# Mutations in a nanobody against a halobacterial GrpB family protein

The starting design is a 123-residue nanobody (VHH) modelled against a GrpB family protein from Halobacteria. None of these binders has been made or assayed, and all structures and binding effects are predictions.

Target sequence, possibly one domain of the protein: MVGLERGTVELEPYNDEWQRAFETEAERVRSALGDRIVALEHVGSTAIEGLAAKPIIDMLLVVESLPDEQRHRWIDRLEDLDYTFRLNDPVADRLFFAKGPERERTHYLSATERGSDTHVEQRLFRDYLRQHPTEAAAYEQLKRELASRYPDDRDAYTERKSQFVQRILQDAKAEWIDLADGG

Starting nanobody: EVQLVESGGGVVQPGGSLRLSCAASGFTISGYHLYWYRQAAGIERELIASILDDGEIGYVDSVKGRFTISRDNSENTMYLQMNSLRAEDTGLYYCTAFQLRGGLRPGEKRRYWGQGTLVTVSS

Numbering is sequential along each chain, without an antibody scheme. Residues belong to the nanobody unless identified as the target's.

CDR3 faces an acidic patch formed by target Glu79, Asp80 and Asp82, while Asp54 and Glu56 in CDR2 pair with target Arg105 and Arg86, respectively. CDR1 meets target Thr84. The framework also takes part, with Glu44 against target His72 and Arg73, and Leu47 against target Phe85 and Leu87.

## His33Leu

This CDR1 mutation reduces predicted binding relative to the starting design. Histidine rests against target Thr84 and hydrogen-bonds to it, whereas leucine has no polar group and only grazes it. A new backbone hydrogen bond from Ile57 to target Asn88 apparently does not compensate.

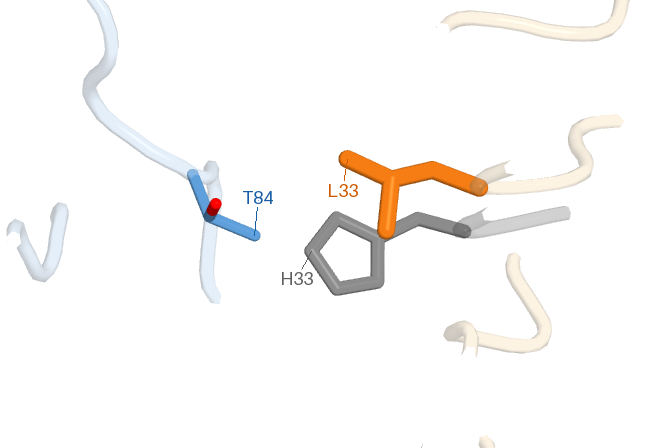
His33Leu beside target Thr84, with the old side chain in gray, the new one in orange and the target in blue. Each close-up shows one of several predicted models, with close polar atoms joined by dashes; the discussion ignores those that don't recur across predictions.

## Leu100Pro

With proline at this CDR3 position, the design scores below the start. Leucine lies against target Asp82, but proline scarcely reaches it. Neighbouring Arg101 also loses its packing and backbone hydrogen bond there, although Arg111 gains salt bridges. Proline's constrained backbone may hold the loop in a less suitable shape.

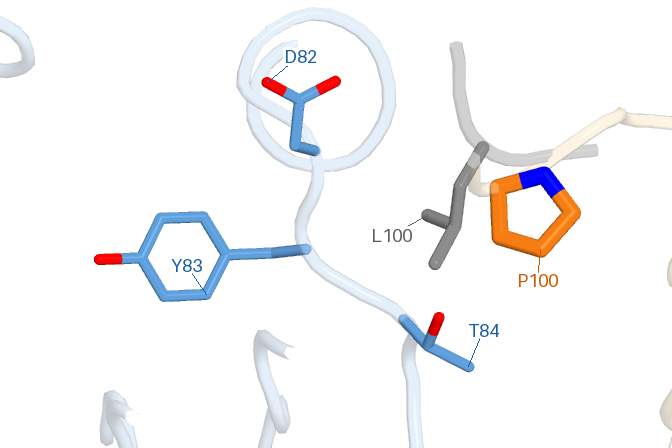
Leu100Pro with target Asp82, Tyr83 and Thr84.

## Phe98Arg

The modelled interface deteriorates when arginine replaces this CDR3 phenylalanine. Arginine keeps the contact with target Glu79 and adds hydrogen bonds to the backbone of target Glu79 and Tyr83. However, Glu44 loses its hold on target His72, which Tyr37 now touches, and Glu56 stops packing against target Arg86. The new bonds may come at the cost of shifting the nanobody.

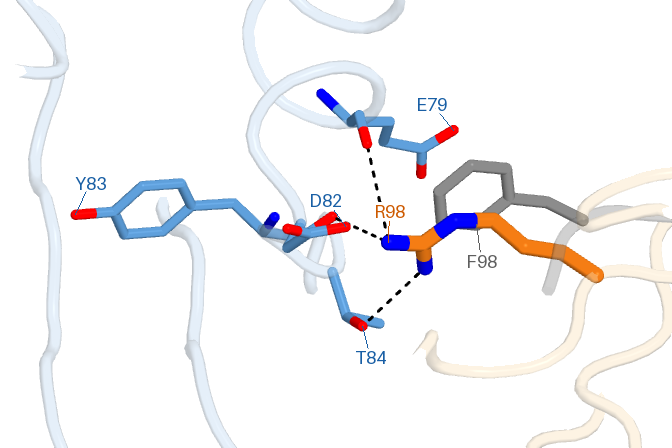
Phe98Arg with target Glu79, Asp82, Tyr83 and Thr84.

## Phe98Leu

Leucine at the same position greatly reduces predicted binding. Phenylalanine leans on target Glu79, but the mutant cannot be placed reliably on the target, so its contacts are unknown. Since leucine is also hydrophobic, the ring's size or flat shape probably matters.

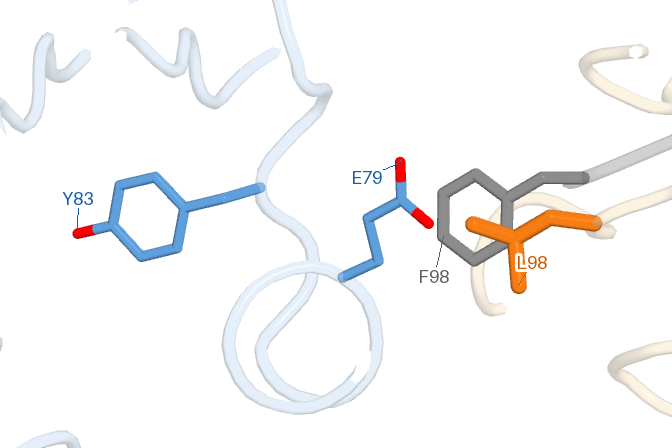
Phe98Leu with target Glu79 and Tyr83.

## Gly58Ala

This CDR2 mutant scores far below the starting design. Glycine only brushes target Leu87 and Asn88, and with alanine the model finds no dependable binding arrangement. There may be no room for a methyl group, or the backbone may need glycine's flexibility, but the contacts do not settle this.

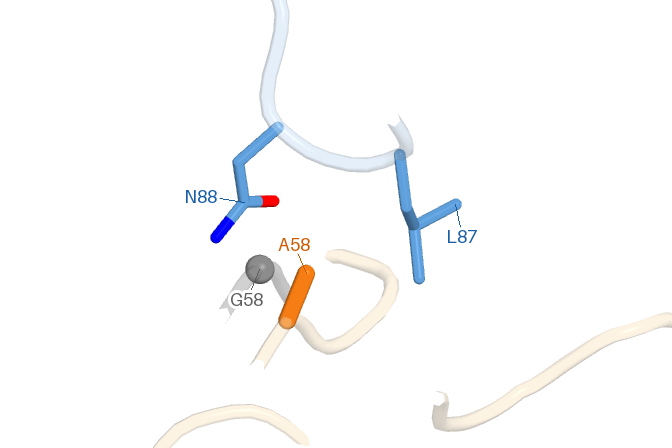
Gly58Ala near target Leu87 and Asn88.

## Glu56Thr

Threonine at this CDR2 position is inferior by the score. Glutamate lies along target Arg86 and forms a salt bridge with it. The shorter, neutral threonine gives up both interactions for a hydrogen bond to target Arg6, suggesting that this basic region prefers a negative charge.

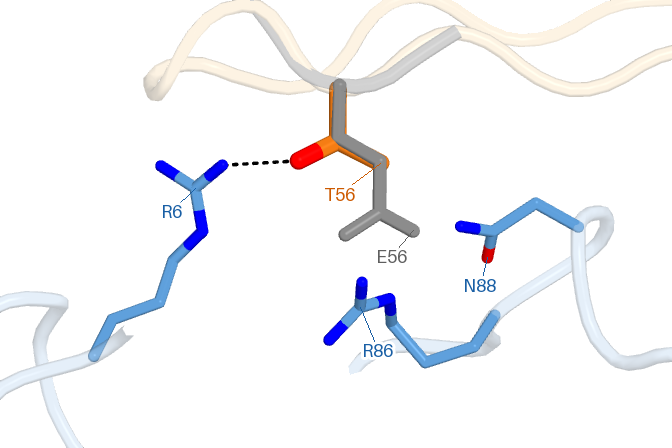
Glu56Thr with target Arg6, Arg86 and Asn88.

## Gln99Leu

Predicted binding is reduced, so the starting design remains the best design so far. Neither side chain at this CDR3 position makes a persistent contact with the target. The effect may be indirect, as Arg101 loses its hydrogen bond to the backbone of target Asp80 and Glu56 loses its packing against target Arg86.

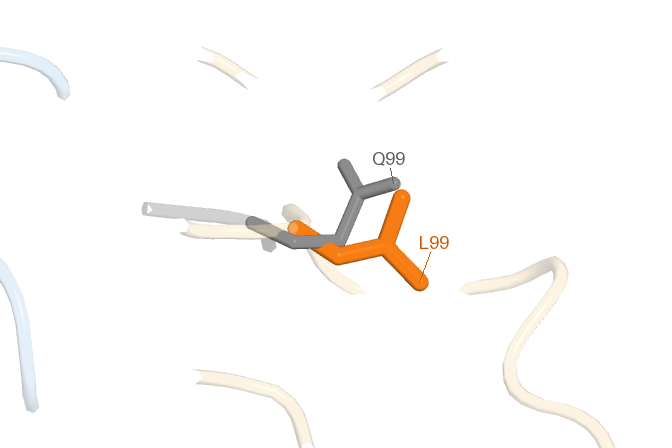
Gln99Leu, with no target residue near enough to be shown.

## Leu100Gln

The modelled interface improves, and this becomes the best design so far. Like leucine, glutamine rests against target Asp82, but it also hydrogen-bonds to target Thr84 and to the backbone of target Asp82 and Ala98. Its amide can both donate and accept hydrogen bonds, which probably suits this polar site. The gain comes despite lost contacts at Leu52, Glu56 and Arg101. Gln100 is carried forward.

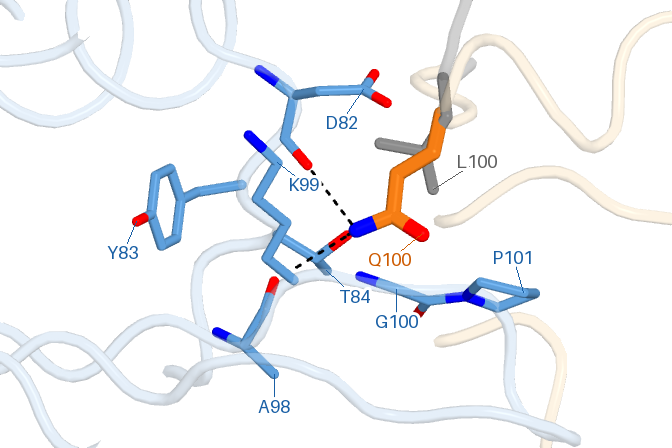
Leu100Gln among target residues including Asp82, Thr84 and Ala98.

## Arg101Tyr

Added to the Leu100Gln design, this CDR3 mutation sharply reduces predicted binding. Arginine sits against target Asp82. Tyrosine instead lies on target Gly100 and Pro101, hydrogen-bonding to the backbone of target Asp82 and Gly100. Arg110 also loses its salt bridge to target Asp82 and its bond to the backbone of target Glu79. Exchanging a positive charge for a ring may unsettle the loop over the acidic patch.

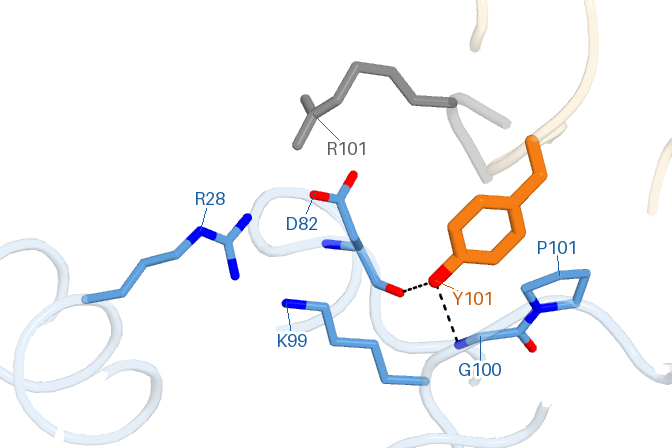
Arg101Tyr with target Arg28, Asp82, Lys99, Gly100 and Pro101.

## Glu56Asp

Shortening this CDR2 side chain gives a design that scores above Leu100Gln alone. In that design, glutamate forms salt bridges with target Arg6 and Arg86 and touches target Asn88. Aspartate gives up the first bridge, but keeps the second, packs against both target Arg86 and Asn88, and hydrogen-bonds to the latter.

Elsewhere, Asp54 gains a salt bridge to target Arg86, Tyr35 bonds to the backbone of target Phe85, and the Ile57 backbone bonds to target Asn88. The same charge on a shorter arm probably lets CDR2 settle closer. Glu56Asp+Leu100Gln is now the best design so far.

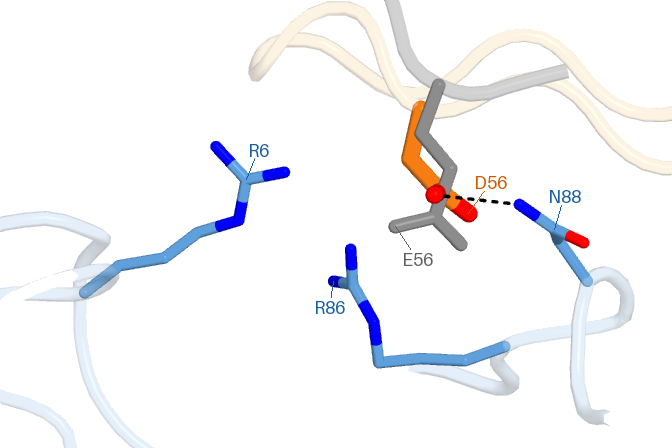
Glu56Asp with target Arg6, Arg86 and Asn88.

## Asp54Trp

Tryptophan in CDR2 scores below the best design so far. Aspartate forms salt bridges with target Arg6, Arg86 and Arg105, although it also abuts the acidic target Glu102. Tryptophan spreads over target Arg6, Thr84, Glu102 and Arg105 but cannot pair with their charges. Leu52 and Asp56 lose their packing against target Arg86, and Tyr35 loses its hydrogen bond. Added surface seems a poor exchange for charge here.

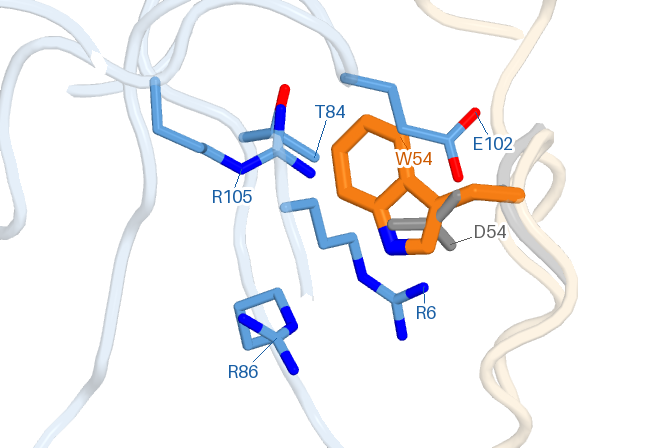
Asp54Trp with target Arg6, Thr84, Arg86, Glu102 and Arg105.

## Arg101Lys

Predicted binding is essentially unchanged, and Arg101 is retained. Lysine preserves the hydrogen bond from its own backbone to target Asp82, but lacks arginine's salt bridge and packing there and its bond to the backbone of target Asp80. New links from Gln100 to target Gly100 and from Arg111 to target Asp80 may offset this. Set beside tyrosine, the result suggests that a flexible, positive side chain matters more than its exact contacts.

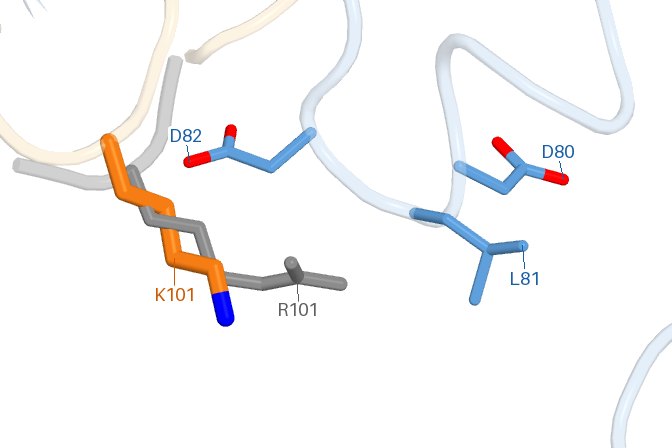
Arg101Lys with target Asp80, Leu81 and Asp82.

## Asp54Tyr

With tyrosine here, the modelled interface deteriorates. The ring contacts target Arg6, Glu102 and Arg105 and gains a hydrogen bond to the last of these, but aspartate's salt bridges disappear. Tyr35, Leu52 and Asp56 lose the same contacts as with tryptophan, supporting the inference that these target arginines favor a small acidic partner.

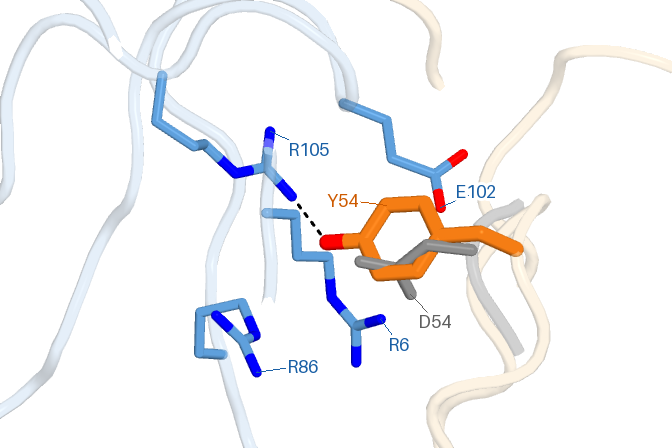
Asp54Tyr with target Arg6, Arg86, Glu102 and Arg105.

## Arg111Lys

This CDR3 mutation improves predicted binding and is carried forward with Glu56Asp+Leu100Gln. Arginine forms a salt bridge only with target Glu79, whereas lysine lies against that residue and pairs with both it and target Asp80. Its compact charged tip may fit better between the neighbouring acids. In addition, Leu47 reaches target Ile75, Phe98 meets target Tyr83, and Gln100 bonds to the backbone of target Gly100.

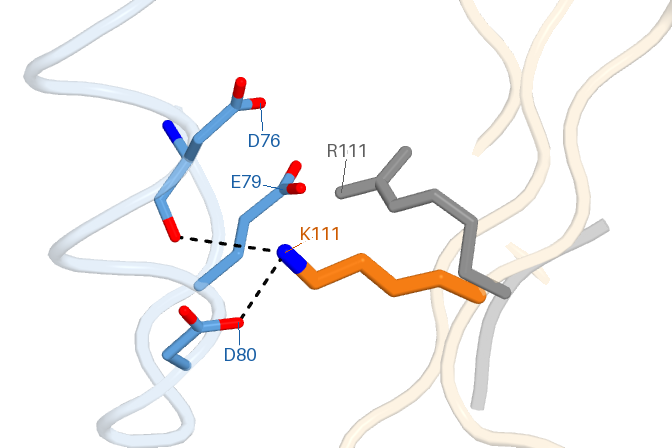
Arg111Lys with target Asp76, Glu79 and Asp80.

## Phe98Leu on Glu56Asp+Leu100Gln+Arg111Lys

In this background, leucine is again far inferior by the score. Phenylalanine now spans target Glu79, Asp82, Tyr83 and Thr84, and leucine retains only the first. Gln100 loses its bond to the backbone of target Asp82, and Leu47 parts from target Ile75. The broad ring appears to support contacts beyond its own.

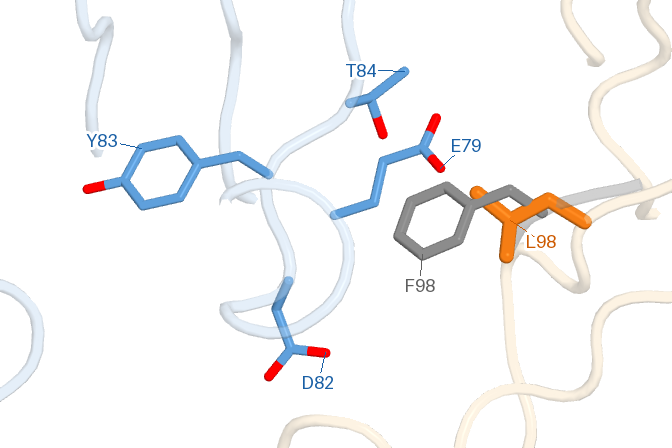
Phe98Leu with target Glu79, Asp82, Tyr83 and Thr84.

## Glu56Asp+Leu100Gln+Arg111Lys

This combination is the best design overall. It scores far above the start, and its interface is predicted with confidence.

Final nanobody: EVQLVESGGGVVQPGGSLRLSCAASGFTISGYHLYWYRQAAGIERELIASILDDGDIGYVDSVKGRFTISRDNSENTMYLQMNSLRAEDTGLYYCTAFQQRGGLRPGEKRKYWGQGTLVTVSS

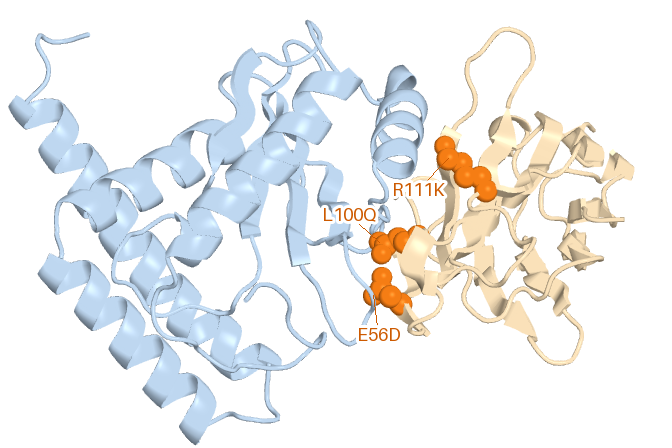
The whole final complex, with the target in pale blue, the nanobody in pale orange and the Glu56Asp+Leu100Gln+Arg111Lys side chains as orange spheres.

## What the predictions favor

The predictions favor a binder that complements two oppositely charged regions. Arg101, Arg110 and Lys111 cover target Glu79, Asp80 and Asp82, with lysine about as good as arginine at 101 and preferred at 111. Short acidic side chains at 54 and 56 face the basic region around target Arg86 and Arg105.

Around target Asp82 to Thr84, the models favor an aromatic ring at 98 and hydrogen-bonding side chains at 100 (glutamine) and 33 (histidine). Framework Glu44, Arg45 and Leu47 extend the interface onto the target's helix, although these positions, like Arg110, were not varied.

For predicted binding, the changes most worth avoiding are leucine at 98, alanine at 58 and tyrosine at 101. Smaller penalties follow aromatic residues at 54, threonine at 56, arginine at 98, proline at 100, and leucine at 33 or 99. Gly58 and Gln99 are best preserved even though they make little or no contact with the target.